Antibody Fv binder against an archaeal Rpb5-type domain: substitutions and what they did

The target is an RNA polymerase subunit H/Rpb5 C-terminal domain-containing protein from an unclassified member of Candidatus Micrarchaeota, and the sequence used here may be one domain of it. Proteins of this family are small subunits of the archaeal and eukaryotic RNA polymerases.

Target sequence: MSEKNSEPTVHILVPKMEVASATDVEALCSKHGISIENLPRIRVTDHALIPIGPKVGDIIKVFRQSPTTGDESLYYRLVVE

The site has two main faces. One is a greasy loop running from V10 to P15, with L13 near its middle. The other is a helix carrying H47, A48, I50 and P51, with D46 just before it. Strand residues, among them I42 and R77, lie alongside, so the surface is mostly nonpolar with a few charged spots.

The binder is an antibody Fv, a VH paired with a VL. Residues are numbered sequentially along each chain, not by an antibody numbering scheme.

Starting design: VH: QVQLVQSGAEVKKPGASVKVSCKASGYTFTEYYMSWVRQAPGQGLEWMGWIDPENGETNYAQKLQGRVTMTTDTSTSTAYMELRSLRSDDTAVYYCARSESELLPEYGLWGRGTLVTVSS VL: DIQMTQSPSSVSASVGDRVTITCRASQGIDIYLAWYQQKPGKAPKLLIYAASYLQSGVPSRFSGSGSGTDFTLTISSLQPEDFATYYCQQYYSTPITFGGGTKVEIK

Here is the predicted structure of the unmutated complex.
Amino acid sequence: MSEKNSEPTVHILVPKMEVASATDVEALCSKHGISIENLPRIRVTDHALIPIGPKVGDIIKVFRQSPTTGDESLYYRLVVE
Amino acid sequence: QVQLVQSGAEVKKPGASVKVSCKASGYTFTEYYMSWVRQAPGQGLEWMGWIDPENGETNYAQKLQGRVTMTTDTSTSTAYMELRSLRSDDTAVYYCARSESELLPEYGLWGRGTLVTVSS
Amino acid sequence: DIQMTQSPSSVSASVGDRVTITCRASQGIDIYLAWYQQKPGKAPKLLIYAASYLQSGVPSRFSGSGSGTDFTLTISSLQPEDFATYYCQQYYSTPITFGGGTKVEIK
């Protein structure tokens, strides 16, 4: 049976997300030169956060794949009110 | 108030192009994807694609690949959808829609729709 | 592509009836399903997101359930203003796909 067809253009839209640990935050700040206060924000009530249930002040790691290349990128969001 | 205001109805002949605009107000335009969804008369909803206004990256439905172009003008908070080589089965109401989430495309904000009629 | 199969295609019911609409995905989509209401001449309105979460401003008679491949929208006590067509939508993967719709008619 042929295992290979034309590659579908299907791309999973739901990013893997998790609450960043203290170690994650430390690495983020040192590696990228970013202050927590300058991180992009996301409201604690955002629909995407339902499976995670974070609290205000948490930092969320967001792993997204490019729909065209499949490359994974890691983003951080500060949870705010 | 948060809203999406679309351009007016269009009548086109087969083979022509149409460009529909969608002006956003009341929110930070670049923080959310802008999607386009169409609905042929008496039919269901068909996703056409989206654009990320922050970087211009697009994702188009495969059946429309090669005929559709989505763009934005961040200085006017306006998204555009252009459909080329129109056929009669492109007659539909064209909606722009924005997600409620910054990350996931469940559409809580919609334009009122733009009727595009393609007839000879 | 993930195909979304809605049933029934239409239903006639009386005010006060419980109405159940189902949506089946051709592949698992976890909870990433939305329900929309559309009245003639109007844009769709988001009712339910993440399979079971009620959008702000939507009456509590609407509820959603399910995960994986099988999902249900329930209207617990049908009201005259609920005459509309209802669509499910998966947002687990591209392309985004909608169900074929269920038209709810009030007797």
């Amino acid at each position: 049976m042929s295992e290979k067809n034309s590659e579908p253009t299907v791309h999973i839209l739901v990013p893997k997300m998790e609450v960043a640990s203290a170690t994650d935050v430390e690495a983020l700040c040192s590696k990228h030169g970013i202050s927590i206060e300058n991180l992009p924000r996301i409201r604690v009530t955002d629909h995407a956060l339902i499976p995670i249930g974070p609290k205000v002040g948490d930092i969320i790691k967001v792993f997204r794949q490019s729909p065209t290349t499949g490359d994974e990128s890691l983003y951080y969001r500060l949870v705010v009110e | 108030q948060v809203q999406l205001v679309q351009s007016g109805a269009e009548v086109k002949k087969p083979g022509a192009s149409v460009k529909v605009s969608c002006k956003a107000s009341g929110y930070t335009f670049t923080e959310y994807y802008m999607s386009w969804v169409r609905q042929a008369p008496g039919q269901g909803l068909e996703w056409m694609g989206w654009i990320d206004p922050e970087n211009g990256e697009t994702n188009y439905a495969q059946k429309l690949q090669g005929r559709v172009t989505m763009t934005t003008d961040t200085s006017t908070s306006t998204a555009y959808m252009e459909l080329r080589s129109l056929r009669s089965d492109d007659t539909a109401v064209y909606y722009c829609a924005r997600s409620e989430s910054e990350l996931l495309p469940e559409y809580g904000l919609w334009g009122r729709g733009t009727l595009v009629t393609v007839s000879s | 592509d993930i195909q979304m199969t809605q049933s029934p295609s239409s239903v006639s019911a009386s005010v006060g009836d419980r109405v159940t609409i189902t949506c089946r995905a051709s592949q698992g989509i976890d909870i990433y399903l939305a329900w929309y209401q559309q009245k003639p001449g109007k844009a769709p309105k988001l009712l339910i997101y993440a399979a079971s979460y009620l959008q702000s401003g939507v009456p509590s008679r609407f509820s959603g359930s399910g995960s994986g491949t099988d999902f249900t929208l329930t209207i617990s006590s049908l009201q005259p203003e609920d005459f509309a067509t209802y669509y499910c939508q998966q947002y687990y993967s591209t392309p985004i796909t909608f169900g074929g719709g269920t038209k709810v008619e009030i007797k």

In the starting design, CDR-H3 of VH covered much of the site. Its L103, L104 and P105 met nonpolar target residues, while S101, E102 and E106 made polar contacts. VL added Y32, Y49, Y53, Y92, T94 and I96. Nobody has measured binding for any of these designs: the structures and the effects described below all come out of a prediction model. Each mutant was built on the best design so far and compared with it.

The first mutant was P105L, in CDR-H3 of VH. P105 had rested against the target's L13. Computed scoring of P105L against the target placed it above the starting design, so it was carried forward as the best design so far. L105 still met L13, and nearby VH residues E31 and E102 each formed a salt bridge with the target's R43. In VL, Y53 gained P51, while Y49 lost I50 and T94 lost L13. Leucine's longer, more flexible nonpolar side chain probably suits a greasy partner such as L13 better than proline does.

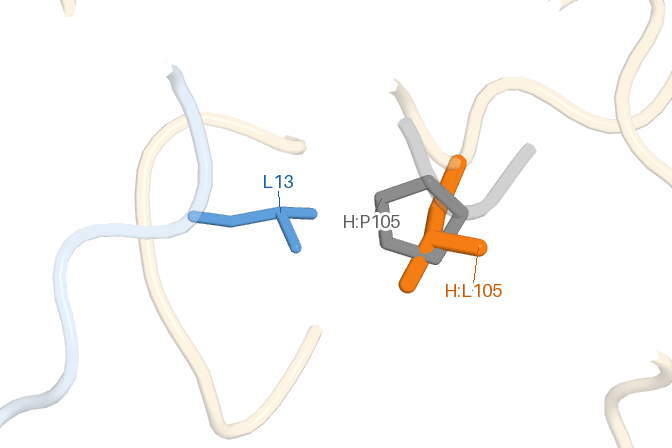
Close-up of P105L in VH, with the old side chain in gray, the new one in orange and the target's L13 in blue. Dashes in these pictures mark polar contacts in a single prediction; some don't hold up in repeat predictions, and the text doesn't count them.

Next came L104S, one position earlier in CDR-H3. L104 had sat against V14 and A48 of the target, bridging the loop and the helix. The binder with L104S should bind the target less avidly than the best design so far, according to the model, and it was dropped. The model reached no dependable placement for this mutant, so there were no new contacts to read. The likely reason is that serine is small and polar, and offers little to two nonpolar residues.

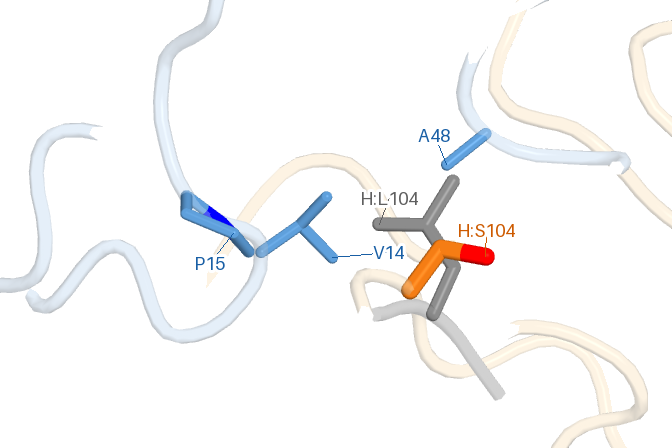
Close-up of L104S in VH, with the target's V14, P15 and A48.

The following mutant, Y32V, changed CDR-L1 of VL. Y32 had lain against the target's V14. The Y32V form of the binder was predicted to grip the target less tightly, and the best design so far stayed as it was. Here too the predicted pose was too uncertain to show what V32 touched. Valine is nonpolar like V14 but much smaller than tyrosine, so lost contact area is a reasonable guess.

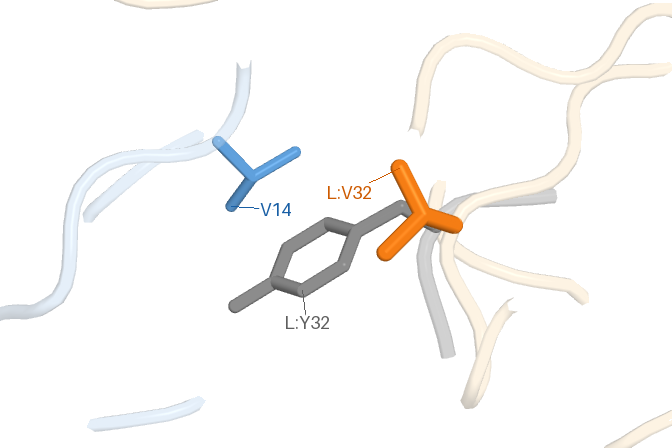
Close-up of Y32V in VL, with the target's V14.

L104R returned to the CDR-H3 leucine that met V14 and A48. In the event of L104R, affinity for the target would probably decrease, and by a large margin, so the substitution was not kept. No trustworthy pose emerged, and the contacts of R104 are unknown. Arginine's positive charge would be costly to bury among nonpolar residues, which probably accounts for much of the predicted loss.

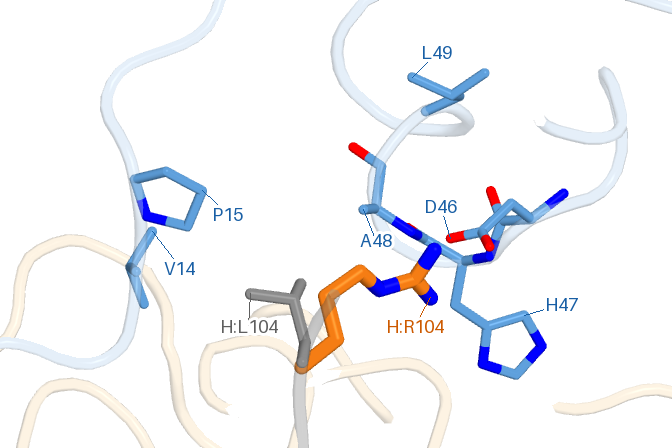
Close-up of L104R in VH, laid onto the earlier design's pose, with the target's V14, P15, D46, H47, A48 and L49.

L105I tested the newly placed leucine, which touched the target's L13. Bottom line on L105I: poorer predicted binding, and L105 was retained. I105 made only marginal contact with L13, and E102 of VH lost its salt bridge with R43, although VL regained two contacts, Y49 with I50 and T94 with L13. Leucine and isoleucine are equally greasy and alike in size, so the difference in side-chain shape is the likelier cause.

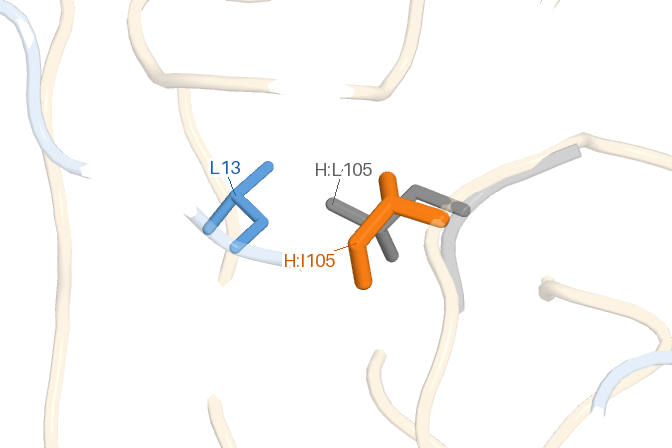
Close-up of L105I in VH, with the target's L13.

A50L moved to CDR-L2 of VL, where A50 had no steady contact with the target. It would seem that A50L leaves predicted affinity higher, and the mutant became the best design so far. L50 reached both H47 and I50 on the target's helix. Around it, L104 of VH gained H47, and in VL Y49 gained I50 and T94 gained H11. Two VL contacts went: Y53 with P51, and the hydrogen bond from Q55 to H47. A larger nonpolar side chain probably fills space that alanine was too short to use.

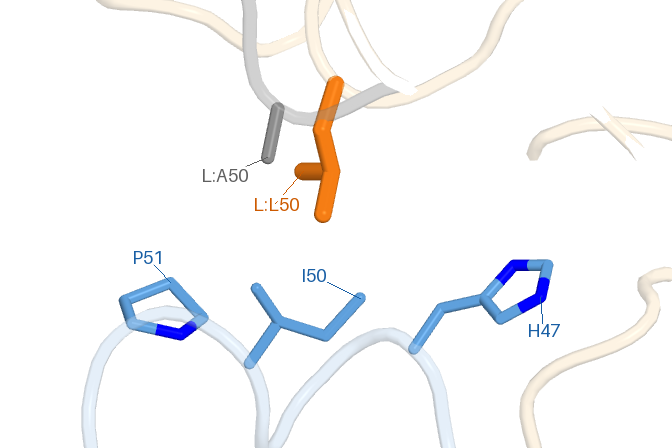
Close-up of A50L in VL, with the target's H47, I50 and P51.

E31M altered CDR-H1 of VH, where E31 was by now only loosely in contact with the target's R43. Computed scoring of E31M against the target placed it level with the best design so far, which was left unchanged. M31 had no steady contact with the target. Glutamate and arginine carry opposite charges, but the contact was already so slight that there was probably little to lose.

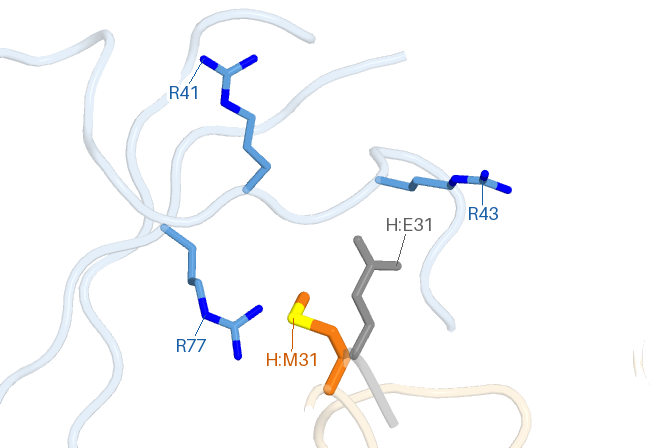
Close-up of E31M in VH, with the target's R41, R43 and R77.

Y49E changed a framework residue of VL that borders CDR-L2. Y49 had covered H47 and I50 of the target. The binder with Y49E should bind the target far less avidly than the best design so far, the model suggests, and it was set aside. E49 stayed against H47 and formed a hydrogen bond with it, but I50 was no longer touched. In VH, L104 lost its contact with H47 and E106 its hydrogen bond to the same residue. A charged carboxylate is probably a poor replacement for an aromatic ring beside the nonpolar I50.

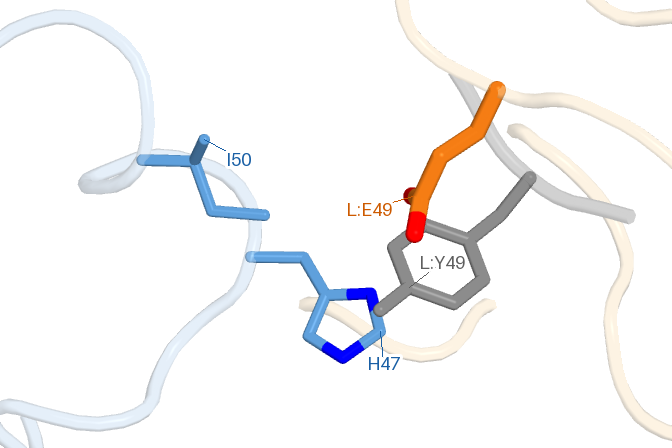
Close-up of Y49E in VL, with the target's H47 and I50.

Y92R took the work to CDR-L3 of VL. The side chain of Y92 lay against the target's I12, while its backbone was hydrogen-bonded to the backbone of L13. The Y92R form of the binder was predicted to grip the target about as tightly as before, and Y92 was kept. R92 held both contacts, and the only listed loss was between T94 of VL and H11. Since the hydrogen bond runs between backbones, it need not depend on the side chain, which may be why the change was tolerated.

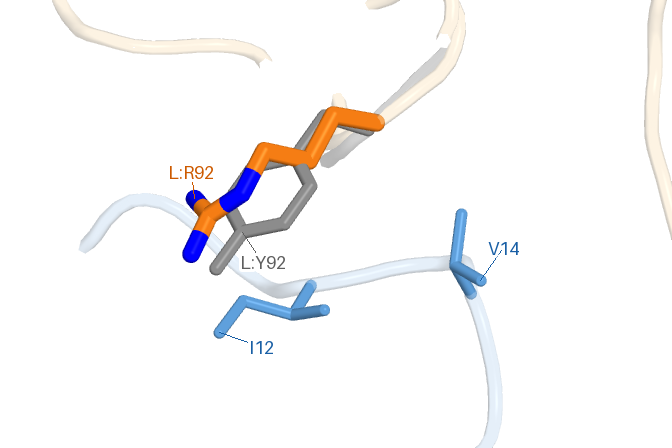
Close-up of Y92R in VL, with the target's I12 and V14.

S101Y was made in CDR-H3 of VH, where S101 had a hydrogen bond to the target's D46. In the event of S101Y, affinity for the target would probably fall steeply, and the substitution was rejected. The predicted pose was not reliable enough to say where Y101 went. Tyrosine is far bulkier than serine, so it may simply not fit in the space beside D46.

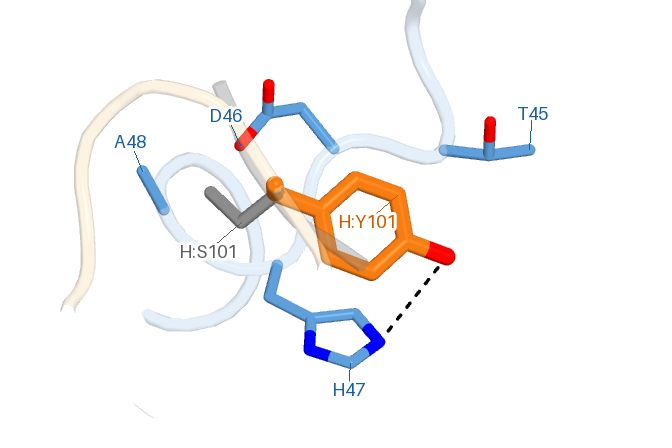
Close-up of S101Y in VH, with the target's T45, D46, H47 and A48.

Y49I revisited the VL framework tyrosine that met H47 and I50. Bottom line on Y49I: poorer predicted binding, so Y49 remained. I49 kept its contact with H47 but not the one with I50. Isoleucine is nonpolar, yet smaller than tyrosine and without an aromatic ring, and the lost reach probably matters here.

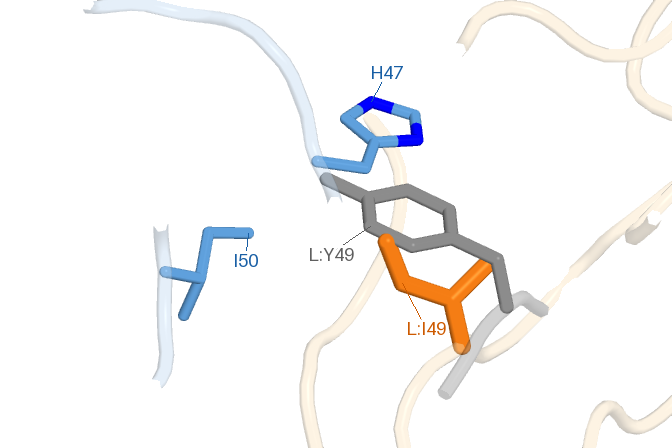
Close-up of Y49I in VL, with the target's H47 and I50.

T94W was another CDR-L3 substitution in VL. T94 touched H11 and L13 of the target, and its backbone was hydrogen-bonded to that of H11. It would seem that T94W leaves predicted affinity higher, and this mutant became the best design so far. W94 kept the same partners and the same backbone hydrogen bond, while L105 of VH lost its contact with L13. The large aromatic side chain of tryptophan probably covers those partners more fully than threonine could.

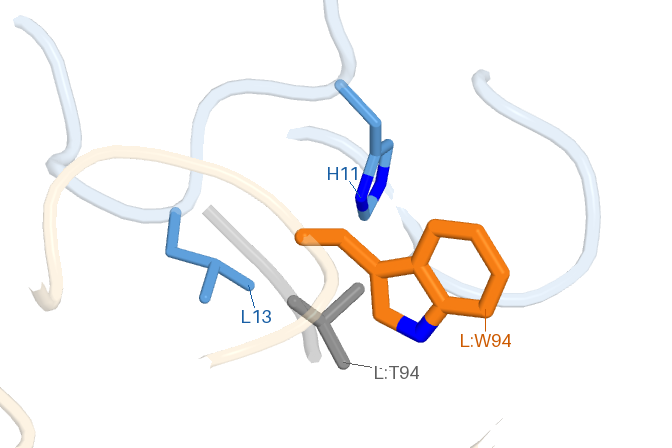
Close-up of T94W in VL, with the target's H11 and L13.

L104R was then tried again, now with A50L and T94W in the background. L104 of VH at this point met V14, H47 and A48 of the target. Computed scoring of L104R against the target placed it far below the best design so far, and leucine stayed. Once more, no pose was clear enough to yield contacts. The earlier inference still fits: a positive charge is poorly matched to a largely nonpolar pocket.

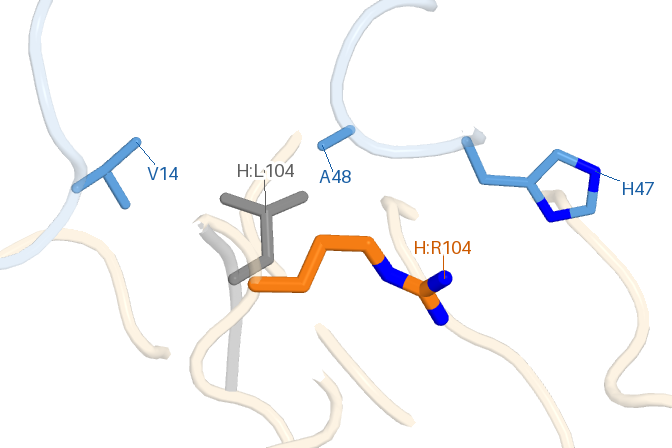
Close-up of L104R in VH, with the target's V14, H47 and A48.

E106Y changed the end of CDR-H3 in VH, where E106 was hydrogen-bonded to the target's H47. The binder with E106Y should bind the target much less avidly than the best design so far, by the model's estimate, and it was discarded. Y106 kept a hydrogen bond to H47 and also lay against it. Yet E100 and L104 of VH and L50 of VL all lost H47, while L103 of VH gained M17. The bulkier tyrosine may have crowded its neighbors away from the histidine.

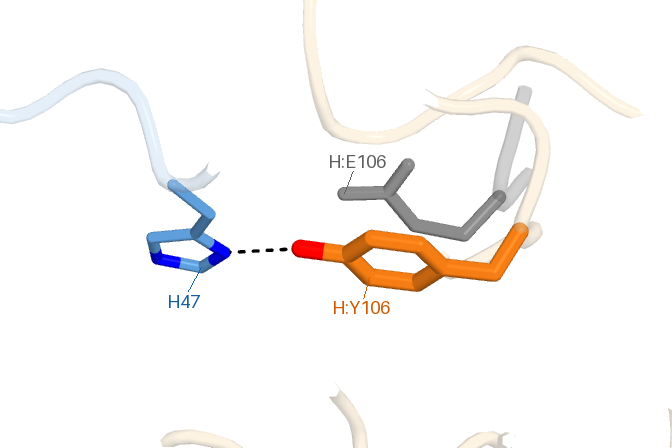
Close-up of E106Y in VH, with the target's H47.

L103F enlarged a CDR-H3 side chain in VH. L103 had been in contact with I42 and A48 of the target. The L103F form of the binder was predicted to grip the target about as tightly, and L103 was kept. F103 still touched I42 and A48 and spread onto P15, M17, V62, R64 and R77 as well. The contacts do not explain why this wider reach brought no predicted gain.

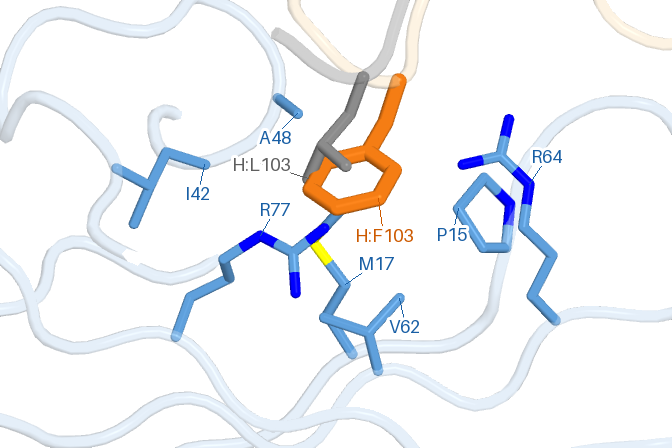
Close-up of L103F in VH, with the target's P15, M17, I42, A48, V62, R64 and R77.

P95L replaced a CDR-L3 proline in VL that had no steady contact with the target. In the event of P95L, affinity for the target would probably increase, and the substitution was carried forward. L95 did not touch the target steadily either. Changes appeared elsewhere: L103 of VH met R64 and made a backbone hydrogen bond to it, and L105 regained L13, while L104 lost V14 and H47, and L50 of VL lost H47. The effect is presumably indirect, perhaps because removing a proline frees the loop's backbone, but the contacts do not settle it.

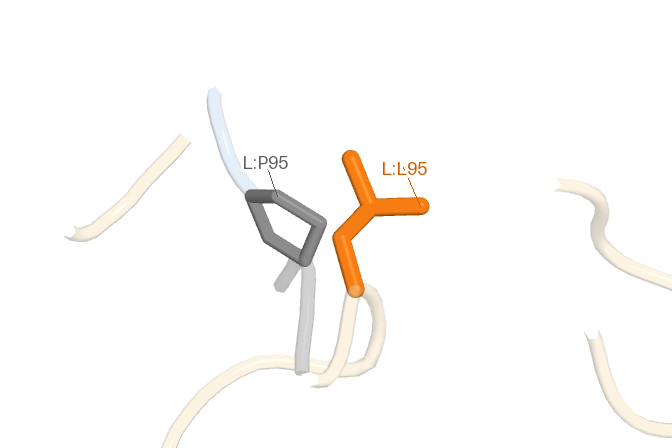
Close-up of P95L in VL, where no target residue is close enough to be drawn.

The overall best design was therefore the one carrying P105L in VH with A50L + T94W + P95L in VL. It was predicted to bind far better than the starting design, and its modelled interface was confident.

Final design: VH: QVQLVQSGAEVKKPGASVKVSCKASGYTFTEYYMSWVRQAPGQGLEWMGWIDPENGETNYAQKLQGRVTMTTDTSTSTAYMELRSLRSDDTAVYYCARSESELLLEYGLWGRGTLVTVSS VL: DIQMTQSPSSVSASVGDRVTITCRASQGIDIYLAWYQQKPGKAPKLLIYLASYLQSGVPSRFSGSGSGTDFTLTISSLQPEDFATYYCQQYYSWLITFGGGTKVEIK

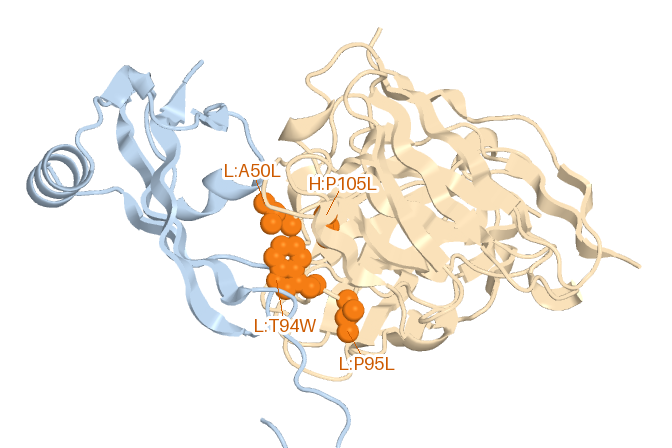
The whole final complex, with the target in pale blue, the binder in pale orange and the side chains that differ from the start as orange spheres.

What the predictions favor for this target is a nonpolar core with a few well-placed polar contacts at its edge. In VH, position 104 should stay leucine, against A48 and at times V14 and H47, since serine did worse and arginine much worse in both backgrounds. Position 105 favors leucine over proline or isoleucine near L13. Position 103 accepts leucine or phenylalanine, so a large nonpolar side chain seems enough there.

The polar VH positions look less forgiving of bulk. Serine at 101, beside D46, and glutamate at 106, bonded to H47, were both strongly preferred to tyrosine, the only alternative tried at either. E102 pairs with R77 in the final model but also sits near the like-charged D46, and it was never varied, so its worth is untested. Position 31 appears free to change.

In VL, tyrosine is favored at 49, over H47 and I50, with isoleucine worse and glutamate much worse. Tyrosine also beat valine at 32, next to V14. Leucine is favored over alanine at 50, near I50. Tryptophan is favored over threonine at 94, where the final model has it spanning H11, I12, L13, R64 and P67, with side-chain hydrogen bonds to the backbone of I12 and Q65. Position 92 tolerates tyrosine or arginine while its backbone holds the target's loop. Leucine at 95 is favored over proline, for reasons that remain unclear.

The main things to avoid, on these predictions, are charged or small polar side chains at VH 104, an acid at VL 49, and tyrosine at VH 101 or 106.